# An antibody Fv against a bacterial HicB-like antitoxin domain protein

The target was a bacterial HicB-like antitoxin of toxin-antitoxin system domain-containing protein.

Target sequence: MSPRRQYLVIIEKGARNYSAYSPDIPGCIATARTRAQVARRIREAIRFHLEGLRRHGLALPLPSSSAEIIEVPA

Starting Fv, with the heavy and light chains each numbered sequentially: VH: EVQLQQSGAELVRPGASVKLSCTASGFTYTNQTFHWVKQRPEQGLEWIGRINMKTGKIRYAPKFQDKATITADTSSNTAYLQLSSLTSEDTAVYYCTRLYIIFRILIIYWGQGTTLTVSS VL: DIQMTQTTSSLSASLGDRVTISCRASQDIEKWLNWYQQKPDGTVKLLIYYASRLASGVPSRFSGSGSGTDYSLTISNLEQEDIATYFCQQGYSGLWTFGGGTKLEIK

Predicted structure:
């Protein structure tokens, strides 16, 4: 029984590109010219990082972040 | 700078037990593993096993399951290797290693080695 | 168990040479392979991880390559300090196994 883990990913639009990371996985980041490309790259980076942790006998980070969009007056 | 300090050389009789130690100094990093590796003269390196200092999970190489006991004291950042029922085959240098990943960079430090001599 | 084979046990070369040390796994290990240097005084350090990634503080004249079952360590522009024994090690299975080592001597 190995339930899938779900990690929040934050995608940020910069002046020249997009960047992505997970708050729960320090140092795992990606950049790309398009939003779609950065989404694919961060997913691959997370998968590889977690595989590395497993193969080295290291604990996986616990997913603990969530996001909420809040509307506020201008 | 991080350093690993292993306990000093041991001279023991066949049939006895011995407990070797390995202490990491410097910054504290909880998600790390300590590994033990045996090297006999003119032979390769043999992995004995590891302990994860965060979870306490231990794994042994099959060859060493009945010979070695790995324990740890997380408060002192120290791993231990106990070897039982010693024979001349246990005469070797024993290395510990400290392994962790930071920002997707693998870091492995090796201790200086501890010489164990089993002599009748 | 995954066996790691370094068929060359010793190797002699001159300063400035380029040498390649080979390592073969008994099965596909998907690049989960490390290289270590053991100096004559017994000091060991990580050189290469994940087949080709340079470890922190290691000179760029060291490089690694390979995939599947066949891997190599290349040392370019040999220096006196490169006198050492070089070991490969697989971490694919979650257990470590090491190659038998290749001792490098400089003429």
């Amino acid at each position: 029984m190995s339930p899938r883990r779900q990690y929040l990913v934050i995608i940020e639009k910069g002046a020249r590109n997009y960047s992505a990371y997970s708050p729960d996985i320090p140092g795992c980041i990606a950049t790309a010219r398009t939003r779609a490309q950065v989404a694919r790259r961060i997913r691959e980076a997370i998968r590889f990082h977690l595989e590395g942790l497993r193969r080295h006998g290291l604990a996986l980070p616990l997913p603990s972040s969530s996001a909420e969009i809040i509307e506020v007056p201008a | 700078e991080v350093q690993l300090q292993q306990s000093g050389a041991e001279l023991v009789r066949p049939g006895a037990s011995v407990k070797l130690s390995c202490t990491a100094s410097g910054f504290t990093y909880t998600n790390q593993t300590f590994h033990w590796v045996k090297q006999r003269p003119e032979q390769g390196l043999e992995w004995i096993g590891r302990i994860n200092m965060k979870t306490g999970k231990i794994r042994y190489a099959p060859k060493f399951q009945d010979k070695a006991t790995i324990t740890a004291d997380t408060s002192s950042n120290t791993a231990y290797l106990q070897l039982s029922s010693l024979t001349s085959e246990d005469t070797a240098v024993y290395y510990c290693t400290r392994l962790y990943i930071i920002f997707r960079i693998l870091i492995i430090y090796w201790g200086q080695g501890t010489t164990l001599t089993v002599s009748s | 168990d995954i066996q790691m084979t370094q068929t060359t046990s010793s190797l002699s070369a001159s300063l400035g040479d380029r040498v390649t040390i080979s390592c073969r796994a008994s099965q596909d290990i998907e690049k989960w392979l490390n290289w270590y240097q053991q100096k004559p005084d017994g000091t060991v350090k990580l050189l290469i991880y994940y087949a080709s990634r340079l470890a922190s503080g290691v000179p760029s004249r060291f490089s690694g390559s390979g995939s599947g079952t066949d891997y190599s360590l290349t040392i370019s522009n040999l220096e006196q300090e490169d006198i050492a024994t070089y070991f490969c090690q697989q971490g694919y299975s979650g257990l470590w196994t090491f190659g038998g080592g290749t001792k490098l001597e400089i003429k």

Every structure here was predicted, and every binding outcome was computed from those structures rather than measured.

## CDR-H3 and CDR-L2 at the target helix

Round 1 tested heavy I101→P, which was predicted to perform worse than the template, the best design so far and at this point the starting Fv. In CDR-H3, the isoleucine had rested against target L53, H56 and L58. Proline kept the leucines but lost H56, and heavy R104 lost touch with target H49. Proline restricts the backbone, so it may have disturbed the loop beyond its own position. The mutation was dropped.

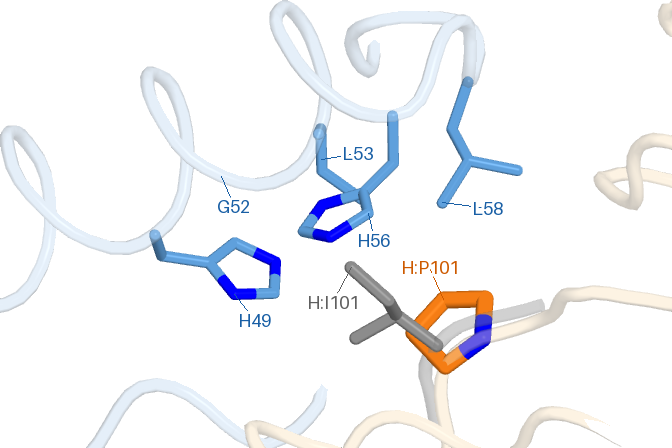
Heavy I101→P, with the old side chain in gray, the new one in orange, and target H49, G52, L53, H56 and L58 in blue. These views use one predicted model apiece and draw its polar contacts as dashes; the discussion ignores those that don't recur across predictions.

In round 2, light Y50→R in CDR-L2 was predicted to disfavor binding and was set aside. Arginine lay against target F48, as the tyrosine had, but light W32 lost its hydrogen bond to target E51. The long, positive side chain may have unsettled its light-chain neighbors.

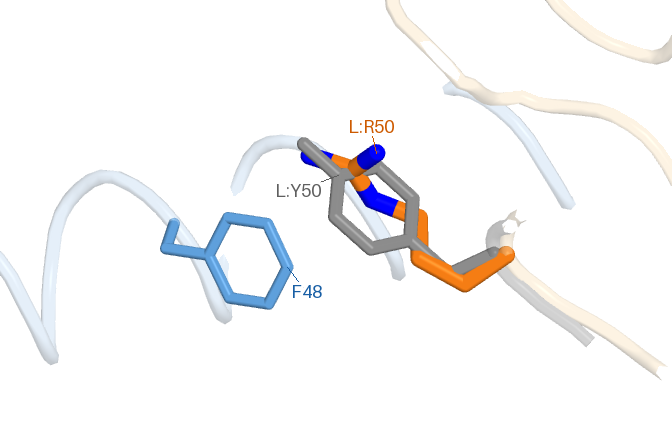
Light Y50→R beside target F48.

For heavy R104→F in round 3, predicted binding strength seemed level with the template. The arginine, in CDR-H3, had touched target H49, and phenylalanine kept that contact while also reaching target C28. The positive charge appeared dispensable, but the ring's extra contact brought no evident benefit, so arginine stayed.

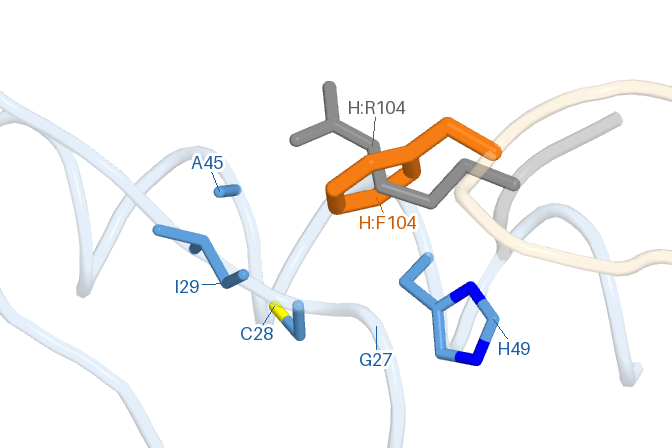
Heavy R104→F with target G27, C28, I29, A45 and H49.

The call for heavy I101→L in round 4 was that predicted binding went up, and this variant became the template. Leucine kept target L53 but exchanged H56 and L58 for H49 and G52, further back along the helix. The two side chains are equally large and similarly hydrophobic, which points to shape as the cause. Leucine branches farther from the backbone and may have settled better over G52, where the lack of a side chain leaves room.

The neighboring contacts also differed in the new template. Heavy F103, which had met only target P26 and G27, now lay among I25, G27, C28, A45, I46 and H49. Heavy R104 now reached target A45 and F48 and made a backbone hydrogen bond to H49.

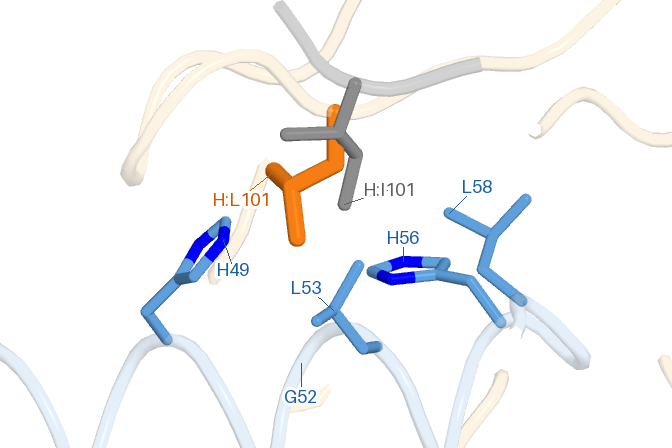
Heavy I101→L with target H49, G52, L53, H56 and L58.

## CDR-H3 and CDR-L1, from the target's G27 loop to L58

Round 5 introduced heavy F103→H, which on this prediction would make binding weaker. Phenylalanine had bridged the target loop around G27 and the helix around I46, whereas histidine touched only G27. Heavy R104 also lost target A45, F48 and its backbone hydrogen bond to H49. A smaller, more polar ring probably suited this largely nonpolar site poorly, and it was not kept.

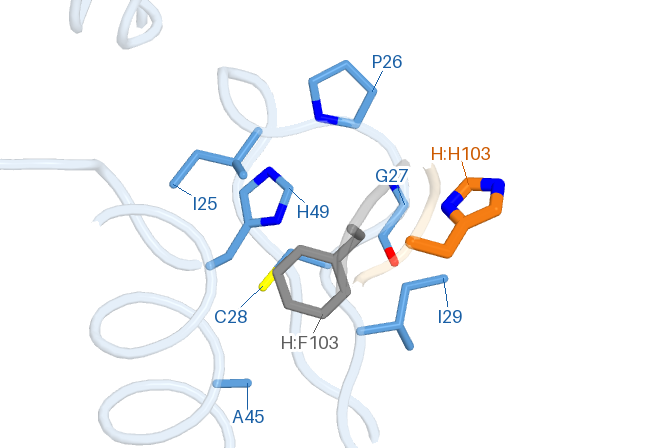
Heavy F103→H with target I25, P26, G27, C28, I29, A45 and H49.

Round 6 tried heavy L99→T, which performed worse than the template in the prediction and was dropped. This CDR-H3 leucine had spanned target H56, at the end of the helix, and L58, in the loop beyond it. Threonine held only H56. Being shorter and partly polar, it probably could not supply the hydrophobic contact with L58.

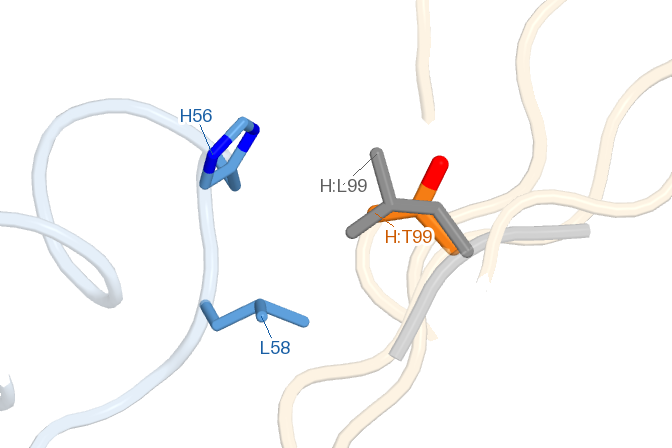
Heavy L99→T with target H56 and L58.

In round 7, light W32→R was predicted to disfavor binding strongly. The CDR-L1 tryptophan had covered a stretch of helix made up of target F48, E51, G52, R55 and H56. The arginine variant could not be placed on the target with confidence, so its contacts were unknown. Plausibly, a flexible, charged chain could not replace the broad, flat ring, especially near the positive target R55. Tryptophan stayed.

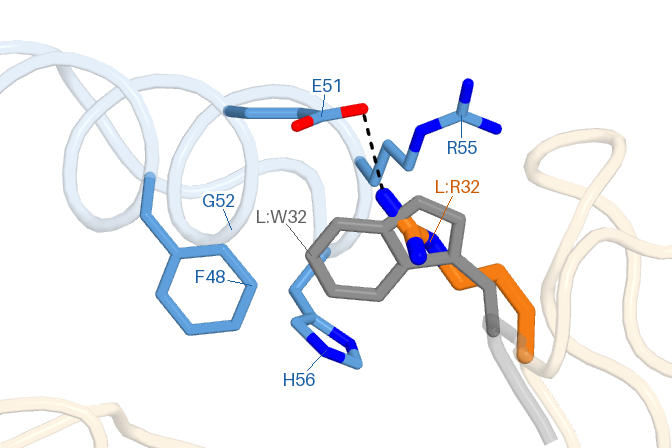
Light W32→R with target F48, E51, G52, R55 and H56.

With heavy F103→M in round 8, predicted binding strength seemed lower than for the template. Like histidine, methionine kept only target G27 of the phenylalanine's contacts. Heavy L101 lost target G52 and heavy R104 lost A45 and F48, although heavy T33 gained G57. Since methionine is nonpolar, hydrophobicity alone seemed insufficient here. The site probably needed the bulk and rigidity of the phenyl ring, which was retained.

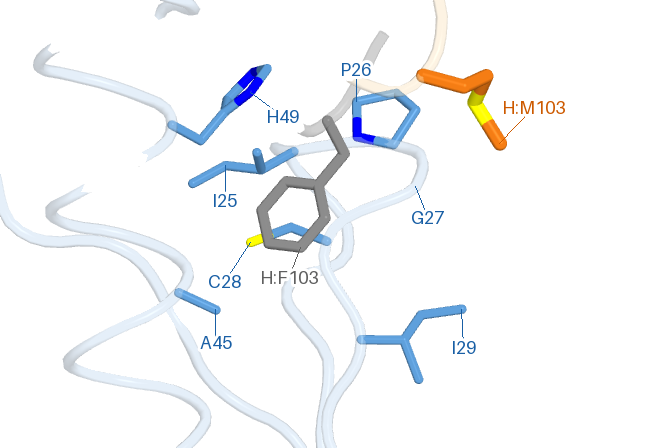
Heavy F103→M with target I25, P26, G27, C28, I29, A45 and H49.

For heavy R104→K in round 9, the predicted call was flat, leaving the template unchanged. Arginine had lain along target A45, F48 and H49, with the backbone hydrogen bond to H49, while lysine only grazed A45 and H49. That such thinning cost nothing evident suggested that arginine had been gaining little overall from this patch.

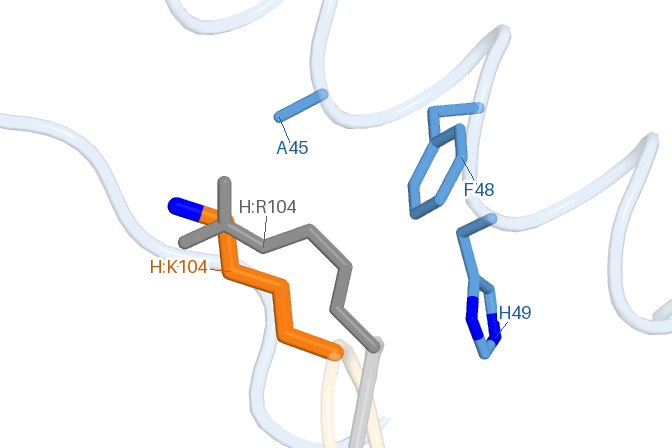
Heavy R104→K with target A45, F48 and H49.

Round 10 brought heavy L99→Y, which would make binding much weaker according to the prediction. Tyrosine kept target H56 but lost L58, and heavy R104 lost target A45. The ring may have been too bulky for the space. With both a smaller and a larger replacement giving up L58, leucine looked well matched to the position, and it stayed.

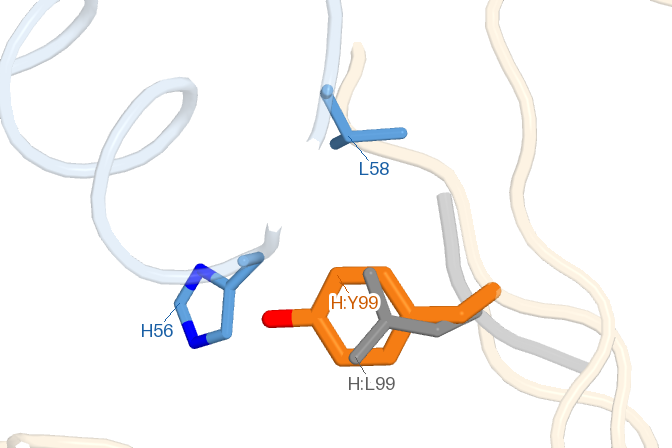
Heavy L99→Y with target H56 and L58.

## Around target F48, H56 and L58

In round 11, heavy Y100→F was predicted to perform on par with the template and was not adopted. Although it sat between heavy L99 and L101 in CDR-H3, this residue only brushed target L58, with or without its hydroxyl. Neighbors in a loop can point in quite different directions, and this one seemed to offer the target little.

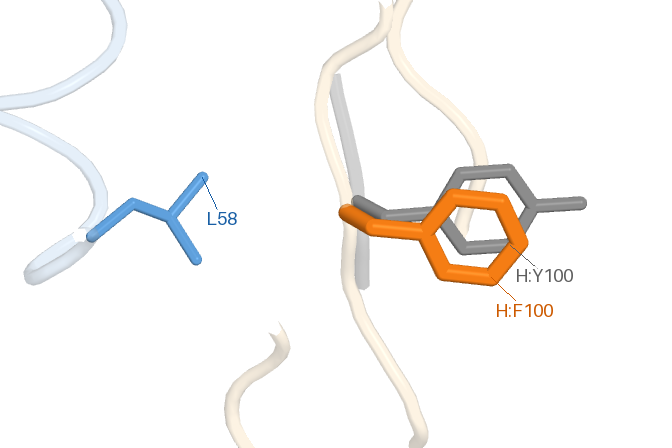
Heavy Y100→F near target L58.

Light Y50→E, in round 12, had a neutral influence on predicted binding and was not carried forward. The tyrosine had leaned on target F48, whereas glutamate made no lasting contact with the target. Light W32 and R53 also lost F48, and light W32 lost target H56. These losses did not explain the level outcome. Taken with round 2, the result suggested that an aromatic ring was optional here and that arginine's penalty came from something else, perhaps its charge or length.

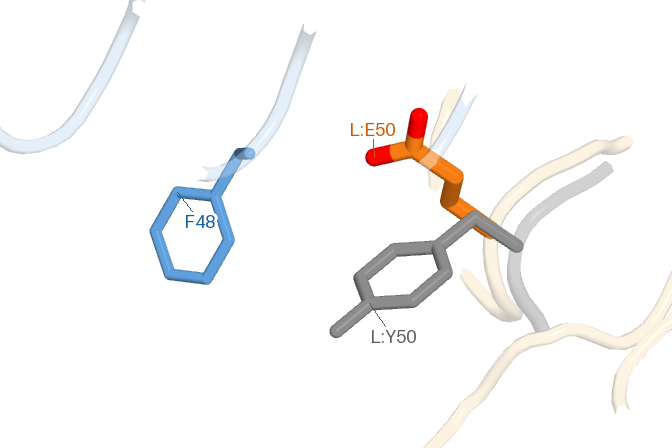
Light Y50→E near target F48.

For heavy L106→H in round 13, computed binding strength seemed level with the template. This CDR-H3 leucine had rested against target H56. Histidine formed a hydrogen bond to it instead, while light W32 lost its contact with the same residue. A new hydrogen bond need not be a net gain, since both partners must give up bonds to water. Leucine remained.

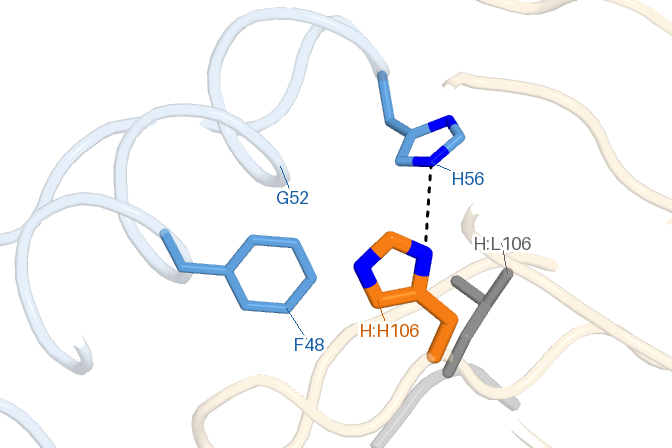
Heavy L106→H with target F48, G52 and H56.

## The heavy-chain loops, from target A45 to A59

The call for heavy R104→L in round 14 was that predicted binding went up, and the mutation joined heavy L101 in the template. Leucine touched the same target residues as arginine, A45, F48 and H49, and kept the backbone hydrogen bond to H49, so the contacts alone did not explain the gain. A compact, nonpolar side chain may have covered this patch without the cost of partly burying a charge, which lysine would also carry. Phenylalanine had given no gain on the earlier template, so shape may have mattered too.

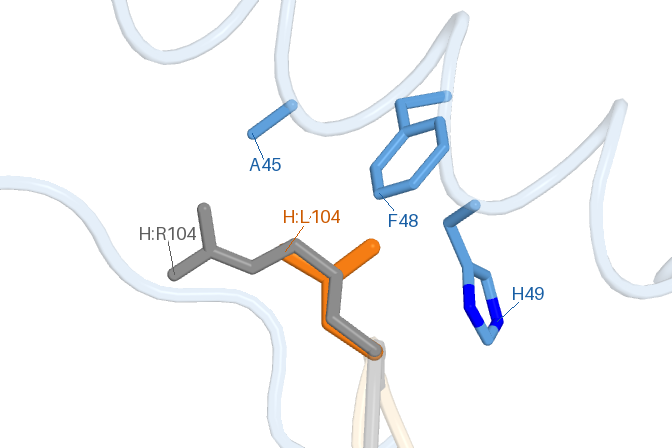
Heavy R104→L with target A45, F48 and H49.

Round 15 tested heavy K54→L, which on this prediction would make binding no different. In CDR-H2, lysine and leucine alike only skimmed target A59. Replacing a charge with a hydrophobic group probably achieved little because there was so little target surface within reach. Lysine stayed.

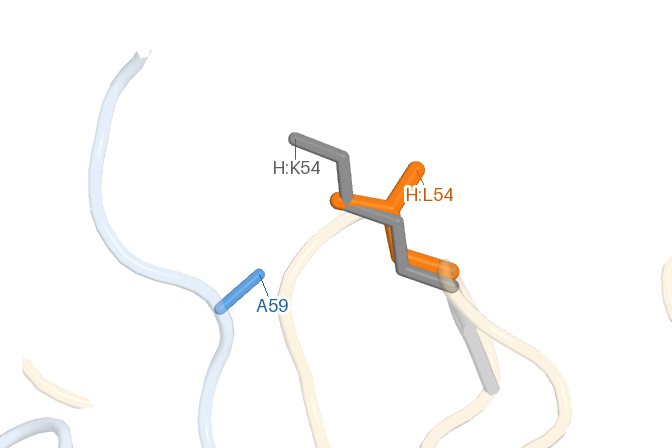
Heavy K54→L near target A59.

In round 16, heavy L101→P was predicted to perform far worse than the template and was rejected. Leucine had lain over target H49, G52 and L53, but proline touched L53 and L58, as it had in round 1. Heavy F103 lost target I46, and heavy L104 lost its backbone hydrogen bond to target H49. Proline again appeared to disturb the loop, this time perhaps undoing the fit that had come with leucine.

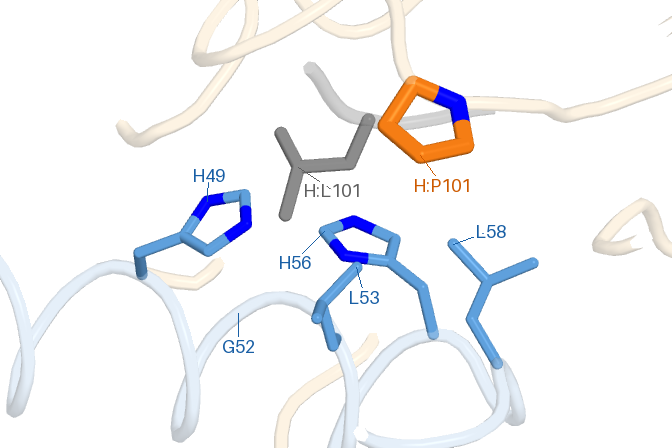
Heavy L101→P with target H49, G52, L53, H56 and L58.

Heavy Q32→Y, in round 17, was predicted to have a neutral influence on binding and was not kept. The CDR-H1 glutamine had made only glancing contact with target L58, and the larger tyrosine did no more. The position probably lay too far toward the rim for a ring to help.

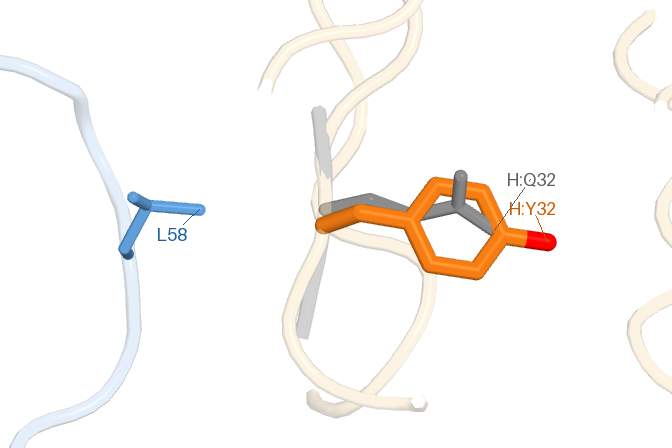
Heavy Q32→Y near target L58.

## The whole interface

The best design carried heavy I101→L/R104→L. It was predicted to bind far better than the starting Fv, although confidence in its modelled interface was only moderate.

Final sequence: VH: EVQLQQSGAELVRPGASVKLSCTASGFTYTNQTFHWVKQRPEQGLEWIGRINMKTGKIRYAPKFQDKATITADTSSNTAYLQLSSLTSEDTAVYYCTRLYLIFLILIIYWGQGTTLTVSS VL: DIQMTQTTSSLSASLGDRVTISCRASQDIEKWLNWYQQKPDGTVKLLIYYASRLASGVPSRFSGSGSGTDYSLTISNLEQEDIATYFCQQGYSGLWTFGGGTKLEIK

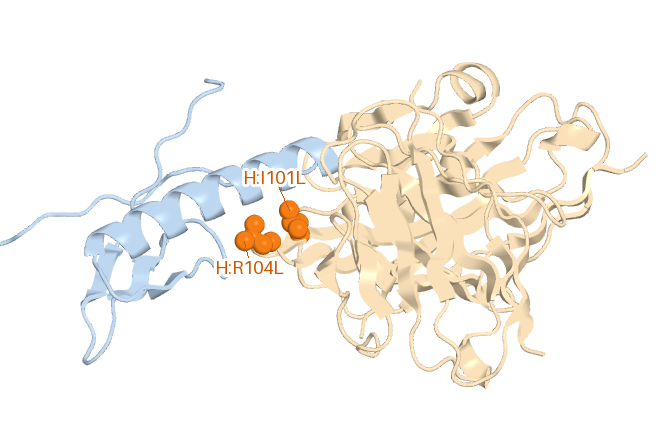
The final complex, with the target in pale blue, the Fv in pale orange, and the side chains that differ from the start as orange spheres.

The predictions favored shape-matched, nonpolar side chains along the target helix from A45 to H56 and its neighboring loops. In the heavy chain, that meant leucine at 99 for target H56 and L58, leucine at 101 over H49, G52 and L53, phenylalanine at 103 between the G27 loop and the helix, and leucine at 104 against A45, F48 and H49. In the light chain, they favored keeping the broad ring of W32 across the helix.

Hydrogen bonds ran from heavy N31 and N52 to the backbone of target A59 and G57, respectively, and from the backbone of light Y92 to target R55, but these positions were never varied. The substitutions tried at heavy 32, 54, 100 and 106 made little predicted difference.

The predictions argued against proline at heavy 101, threonine or tyrosine at heavy 99, histidine or methionine at heavy 103, and arginine at light 32 or 50. Overall, they favored a closely fitting hydrophobic CDR-H3 over added bulk at the rim.